# Designing a minibinder against TusD

Our target is the sulfurtransferase complex subunit TusD, from a Gammaproteobacteria bacterium.

Target sequence: MTTKTISLLVQGSPFSSQACIHALDFAKATIRKGHKLFRVFFHKDGVLNANCPYHLPFDERDMQQEWIDFATECNMKLFICVAACERRGLQIPRALEVNYPFQFAGLGQLTEAMVESDRLVAFL

Starting binder: EIKINFELFDFLMEIGNFYGFPEIEILGAESSEDDDFVSERYKLRDKNGNIVEITVTEKKKKKQ

Predicted structure:
Amino acid sequence: MTTKTISLLVQGSPFSSQACIHALDFAKATIRKGHKLFRVFFHKDGVLNANCPYHLPFDERDMQQEWIDFATECNMKLFICVAACERRGLQIPRALEVNYPFQFAGLGQLTEAMVESDRLVAFL
Amino acid sequence: EIKINFELFDFLMEIGNFYGFPEIEILGAESSEDDDFVSERYKLRDKNGNIVEITVTEKKKKKQ
């Protein structure tokens, strides 16, 4: 087995794309296969995944909570692009950063992930 | 016929097969490359009929 360092870039909206679902399943599989997961970065419309506070019907997945559970289990931060939030007029609640594994970041943290990783996998 | 980079695609499928990727239909692939990175963008259809767009980017090795 050749261990690789992998970073994920989530760009798709939770309201119009399956990107969030596929990225989470890919993240779990990456760790299960024995690779290293360096960073998960939400950019473009993907930042909406951090600001999705409504309760879903009983039989639907709560993707925000699933990402929180995953990040917590892996002792990872979920990076949210500040500039992408600003361009969309979004105010992400500070509670998500204080009480949950989210971290607001600039594109420098994405650039770092590209340099530090063998592969970057983007989900649109 | 779709022309794909099998090294990058095999990587994607190796990891993705665990959670259901074997039922994914490839609709298209586009390659791009610069001095530092090679990328391939896939347009896929999953088992539920949803369109999935994934880009795999690899850092090029440099010999000194």

Every verdict on binding here, like every structure, comes from prediction rather than measurement.

## 1. Y19K/F37M/D46G/V52S

We begin with Y19K/F37M/D46G/V52S, which is predicted to bind more weakly than its parent, the starting binder. Binder Lys19 gives up the tyrosine's packing against target Asp25 and Phe26, and binder Met37 only grazes target Met114. At target His22, the binder loses Asp46's contacts and trades Val52's packing for a serine hydrogen bond. The combined loss of packing probably matters, and we keep the parent.

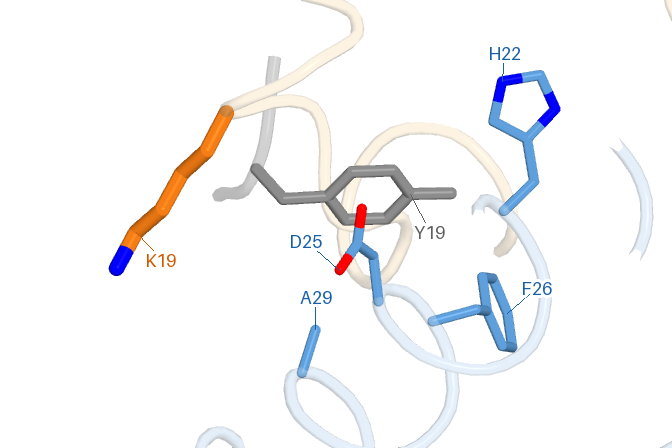
Y19K near target His22, Asp25, Phe26 and Ala29, with the old side chain gray, the new one orange and target residues blue. Throughout, dashed lines are the polar contacts of just the one model drawn; the text counts only contacts that most of the models share.

## 2. F18H/D46G/I54L/V56K

The mutant F18H/D46G/I54L/V56K scores far below the parent. In the parent, Ile54 rests on target Phe123, and Val56 brushes target Arg119, Leu120 and Val121. A lysine may be unwelcome beside that arginine and its nonpolar neighbours, but the mutant cannot be placed reliably, so we have no new contacts to check.

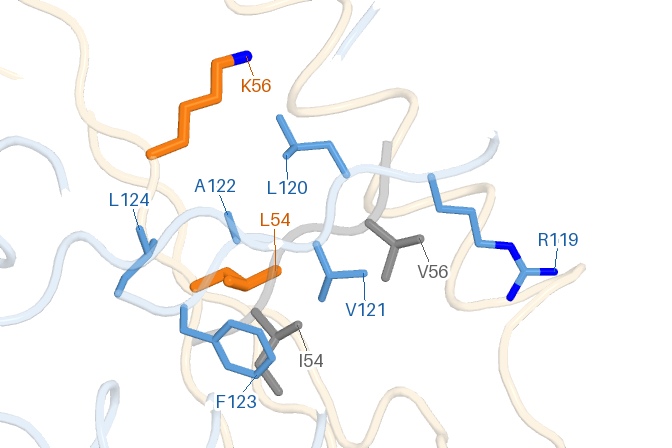
I54L/V56K beside the target stretch from Arg119 to Leu124.

## 3. E14D/F18E/R41H/E58F

With E14D/F18E/R41H/E58F, predicted binding is about unchanged, and the parent stays. Binder Asp14 gains a salt bridge to target Lys33, while binder Phe58 keeps the packing against target Arg119 but forfeits the glutamate's salt bridge. These effects may cancel.

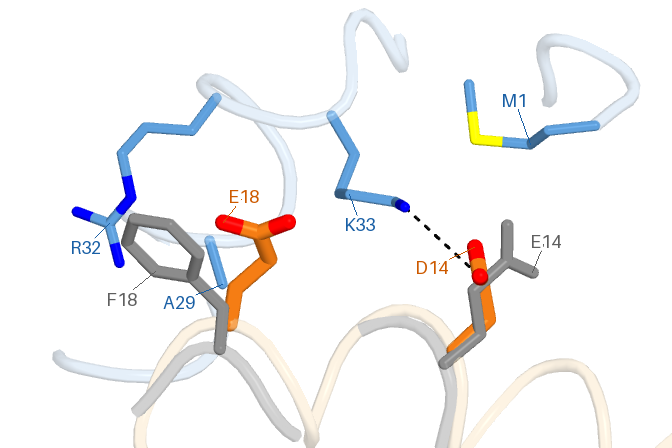
F18E/E14D with target Ala29, Arg32 and Lys33.

## 4. F18E/F21L/E40N

Next, F18E/F21L/E40N scores level with the parent. Where binder Phe18 lay against target Arg32 and Lys33, the glutamate forms a salt bridge to that arginine and touches target Ala29 and Lys33. The other two new residues make no lasting contact, so charge pairing seems a fair exchange for the ring.

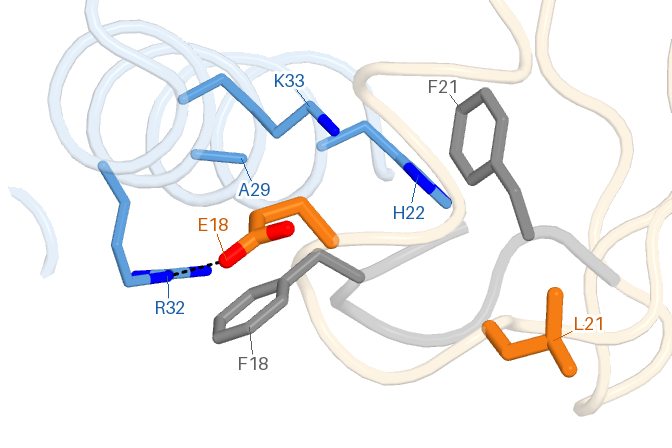
F18E/F21L with target His22, Ala29, Arg32 and Lys33.

## 5. N50D/I54V/T55I/E58M

N50D/I54V/T55I/E58M is predicted to boost binding, and becomes our parent. Consider the binder's third strand, which pairs with a target strand. Binder Ile55 keeps the backbone hydrogen bond to target Ala122 and adds packing against target Leu124. Isoleucine has threonine's strand-friendly branching without the hydroxyl, so it plausibly suits that leucine, although we cannot separate the four mutations. Binder Asp50, Val54 and Met58 keep their positions' packing partners, though the methionine cannot form the old salt bridge to target Arg119.

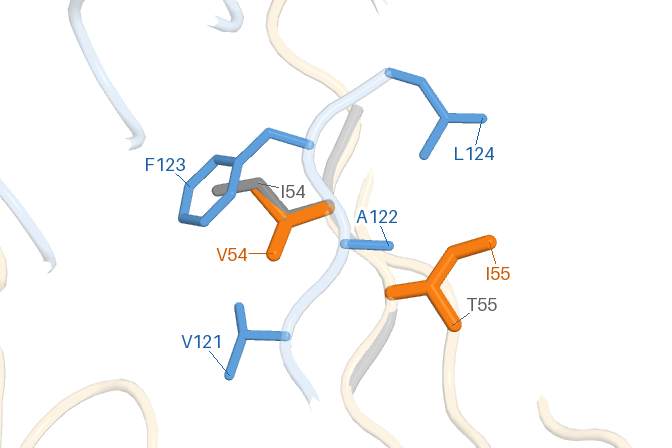
T55I/I54V beside target Val121, Ala122, Phe123 and Leu124.

## 6. E14D/Y19S/F37W/D50Y

E14D/Y19S/F37W/D50Y scores about the same as this new parent. Binder Ser19 loses hold of target Asp25 and Phe26, while binder position 14 swaps a hydrogen bond to target His35 for a salt bridge and backbone hydrogen bond to target Lys33. The new rings at binder positions 37 and 50 keep the old partners. Either the binder's Tyr19 is dispensable or the other mutations compensate.

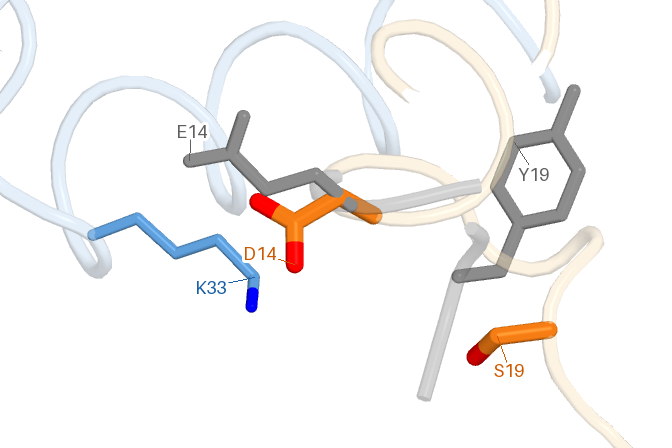
Y19S/E14D with target Lys33, the old binder laid onto the new pose.

## 7. F37V/V52L/V54I/I55V

Now take F37V/V52L/V54I/I55V: predicted binding hardly moves. The three conservative swaps on the binder's third strand preserve contact with target His22, Phe123 and Leu124. Binder Val37 no longer reaches target Met114, which suggests that this contact is not essential.

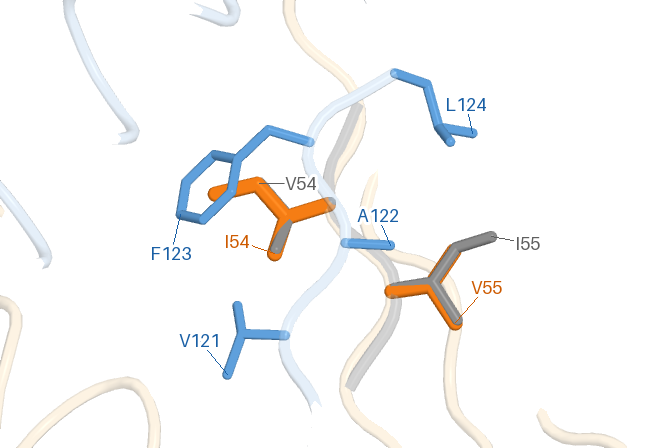
I55V/V54I beside target Val121, Ala122, Phe123 and Leu124.

## 8. E14D/N48K/D50N

For E14D/N48K/D50N, the prediction is essentially a tie. Shortening binder Glu14 again exchanges a hydrogen bond to target His35 for a salt bridge to target Lys33, apparently an even trade. Binder Asn50 still meets target Gln18, and binder Lys48 finds no regular partner.

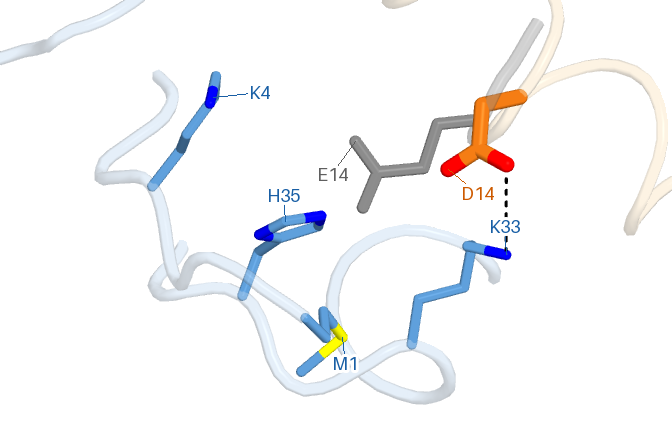
E14D among target Met1, Lys4, Lys33 and His35.

## 9. E7R/R41K/D46H/E53D

E7R/R41K/D46H/E53D also scores alongside the parent. Binder Arg7 replaces a salt bridge to target Arg119 with two positive charges close together, which we would expect to cost something. New packing between binder Lys41 and target Leu124 may offset it. Binder Asp53 preserves the backbone bond to that leucine, and binder His46 leans on target His22 where the aspartate made a hydrogen bond.

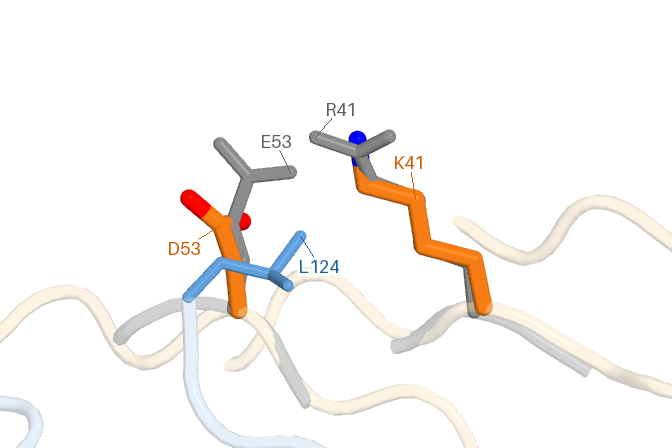
E53D/R41K around target Leu124.

## 10. L8Y/D50G/E53R/V54L

The combination L8Y/D50G/E53R/V54L is predicted to diminish binding. Binder Gly50 loses the packing against target Gln18, while binder Arg53 and Leu54 still meet target Leu124 and Phe123, respectively. Glycine's flexibility, or leucine's lower preference for strands, may unsettle the binder's third strand, but neither is tested alone.

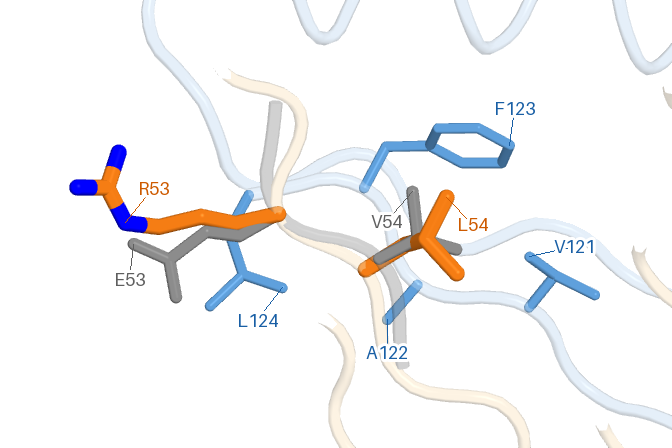
E53R/V54L beside target Val121, Ala122, Phe123 and Leu124.

## 11. E14D/N48D/K63S

E14D/N48D/K63S leaves predicted binding much where it was. Binder position 14 makes its familiar switch from target His35 to target Lys33. The two loop mutations stay off the interface, making this our cleanest sign so far that the switch is neutral.

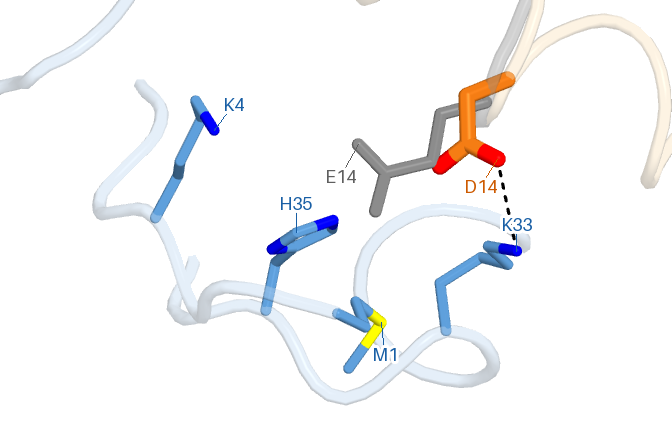
E14D with target Met1, Lys4, Lys33 and His35.

## 12. F37Y/I55F/M58Y

Three aromatic substitutions, F37Y/I55F/M58Y, score below the parent. Both tyrosines keep the old partners, but binder Phe55 shifts its packing from target Leu124 to target Ala122. In the binder's helix, Phe11 also loses target Phe26. The rings may be too bulky for strand and helix to sit well together.

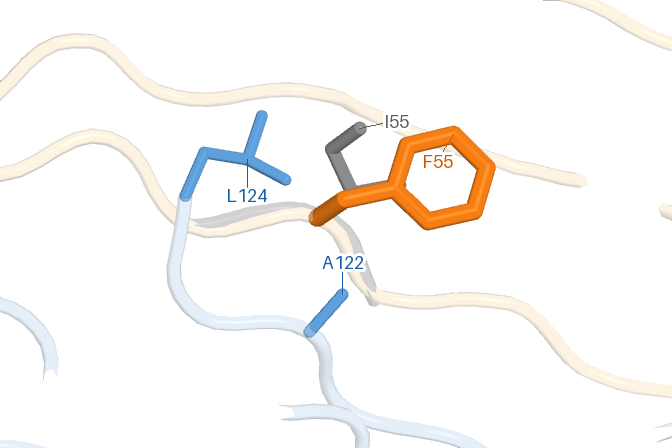
I55F with target Ala122 and Leu124.

## 13. E1G/I26L/R41H

The mutant E1G/I26L/R41H is predicted to bind more tightly, and we carry it forward as the parent. Binder positions 1 and 26 have no lasting target contact before or after, and His41 only skims target Leu124, as the arginine did. Binder Phe11 picks up target Val121, but that also happens in mutants that bring no gain. The contacts do not explain this result.

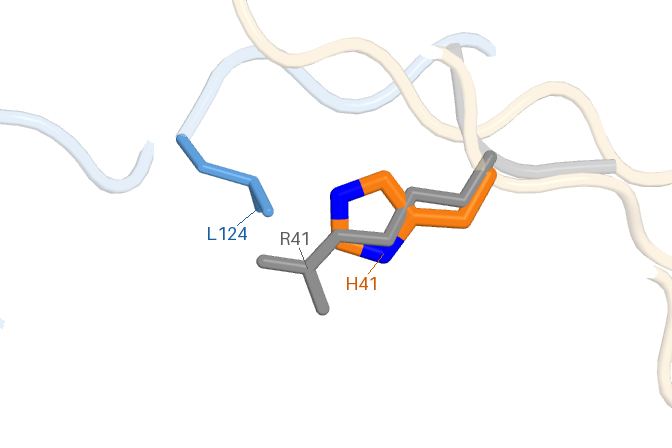
R41H next to target Leu124.

## 14. F11K/V56Y/T57M/M58W

With F11K/V56Y/T57M/M58W, the design is predicted to bind far more weakly. The parent's Phe11 nestles among target Lys4, Ile6, Phe26, Arg119 and Val121, and the lysine holds none of them. A hydrophobic patch flanked by positive charges is a poor home for another positive charge. That is the likeliest cause, though the three larger strand residues, all touching the target, could contribute.

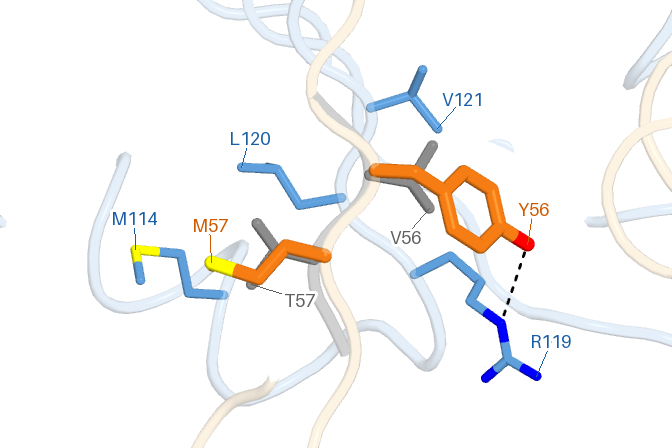
T57M/V56Y with target Met114, Arg119, Leu120 and Val121.

## 15. F6P/L12Y/F18E/K62P

F6P/L12Y/F18E/K62P scores above the parent and replaces it. Binder Leu12 reached only target Phe26, whereas the tyrosine also spans target Val121 and Phe123. Binder Glu18 forms salt bridges with both target Arg32 and Lys33, and neither proline makes a lasting contact. Since F18E has appeared in neutral mutants, the tyrosine's broader packing is an attractive explanation, but it remains an inference.

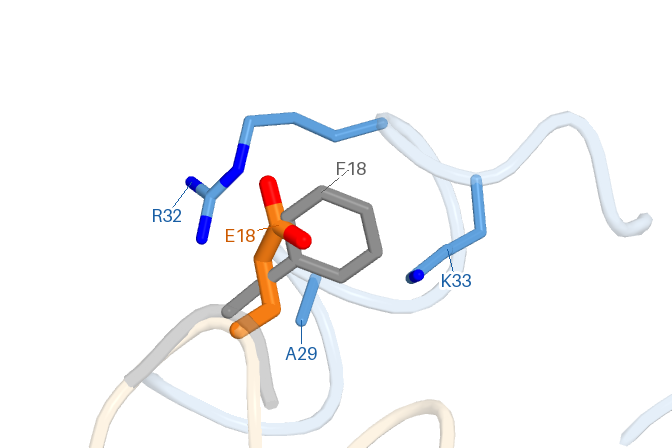
F18E facing target Ala29, Arg32 and Lys33.

## 16. Y12M/I15V/Y19H/K59I

Y12M/I15V/Y19H/K59I is predicted to diminish binding sharply. Along the binder's helix, Met12 loses target Val121 and Phe123, Val15 loses target His35, and His19 loses target Phe26. Binder Ile59 touches target Val115 but lacks the lysine's hydrogen bond to its backbone. Thinner packing and the missing bond may both count.

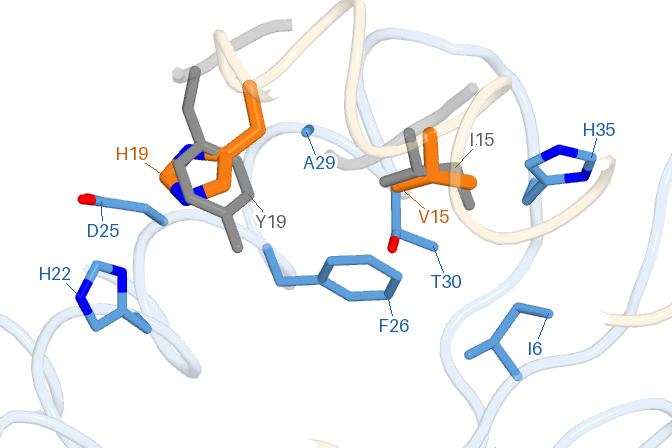
I15V/Y19H with target residues including Asp25, Phe26, Ala29 and His35.

## 17. K3N/E14D/E23D

Little changes in predicted binding with K3N/E14D/E23D. Binder Asp14 turns a glancing contact with target Lys33 into a salt bridge, while the loop mutations remain off the interface. Once again, that bridge comes with no evident advantage.

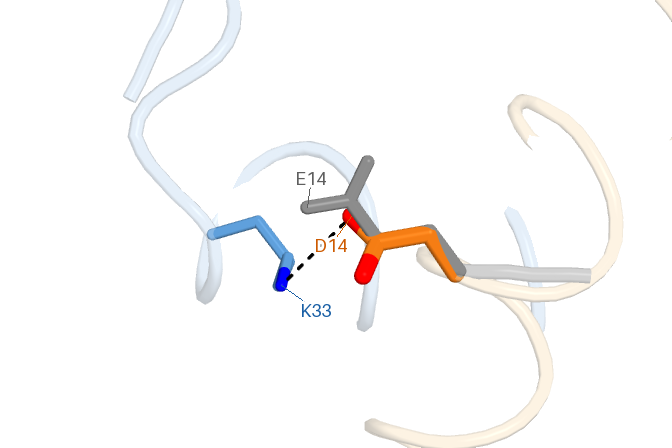
E14D beside target Lys33.

## 18. L8V/I55A/K59I

L8V/I55A/K59I scores far below the parent. Binder Ala55 keeps its backbone bond but is too short to reach target Leu124, and binder Ile59 again gives up the hydrogen bond to target Val115. Binder Val8 loses a faint contact with target Arg119, and binder Phe11 slips off target Phe26. K59I now features in two large predicted losses, which is suggestive, although it never comes alone.

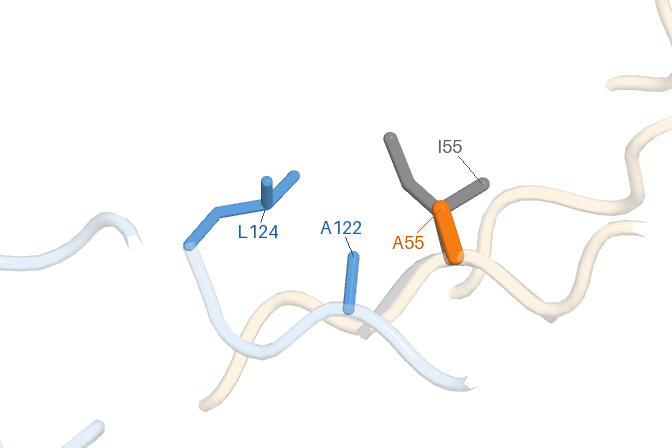
I55A with target Ala122 and Leu124.

## What TusD wants from a binder

Our best design is mutant 15, which accumulates N50D/I54V/T55I/E58M, E1G/I26L/R41H and F6P/L12Y/F18E/K62P. It is predicted to bind far more tightly than the start, with a confidently modelled interface.

Final binder: GIKINPELFDFYMEIGNEYGFPEIELLGAESSEDDDFVSEHYKLRDKNGDIVEVIVTMKKKPKQ

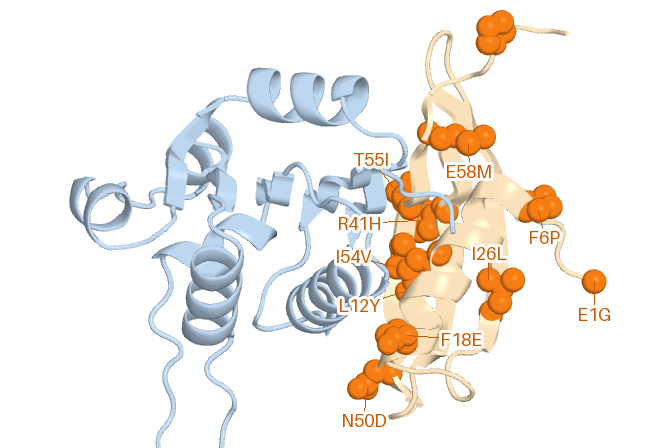
The final complex, with the target pale blue, the binder pale orange and side chains that differ from the start as orange spheres.

So what do the predictions favor? First, they favor a binder strand whose positions 53, 55 and 57 pair with the backbone of target Leu124, Ala122 and Leu120. Valine or isoleucine suits binder positions 54 and 55, against target Phe123 and Leu124, and binder Lys59 supplies a hydrogen bond to the backbone of target Val115.

Second, they favor a binder helix with a full hydrophobic face: aromatic Phe11 and Tyr12, together with Ile15, gathered around target Phe26. Binder Glu18 suits target Arg32 and Lys33, though extra salt bridges at this edge bring no consistent predicted gain.

On the binder, the predictions discourage lysine at 11 or 56, glycine at 46 or 50, leucine at 54, alanine or phenylalanine at 55, isoleucine at 59, and trimming several helix contacts at once. Each warning comes from mutations made in groups, so treat it as a lead to test singly.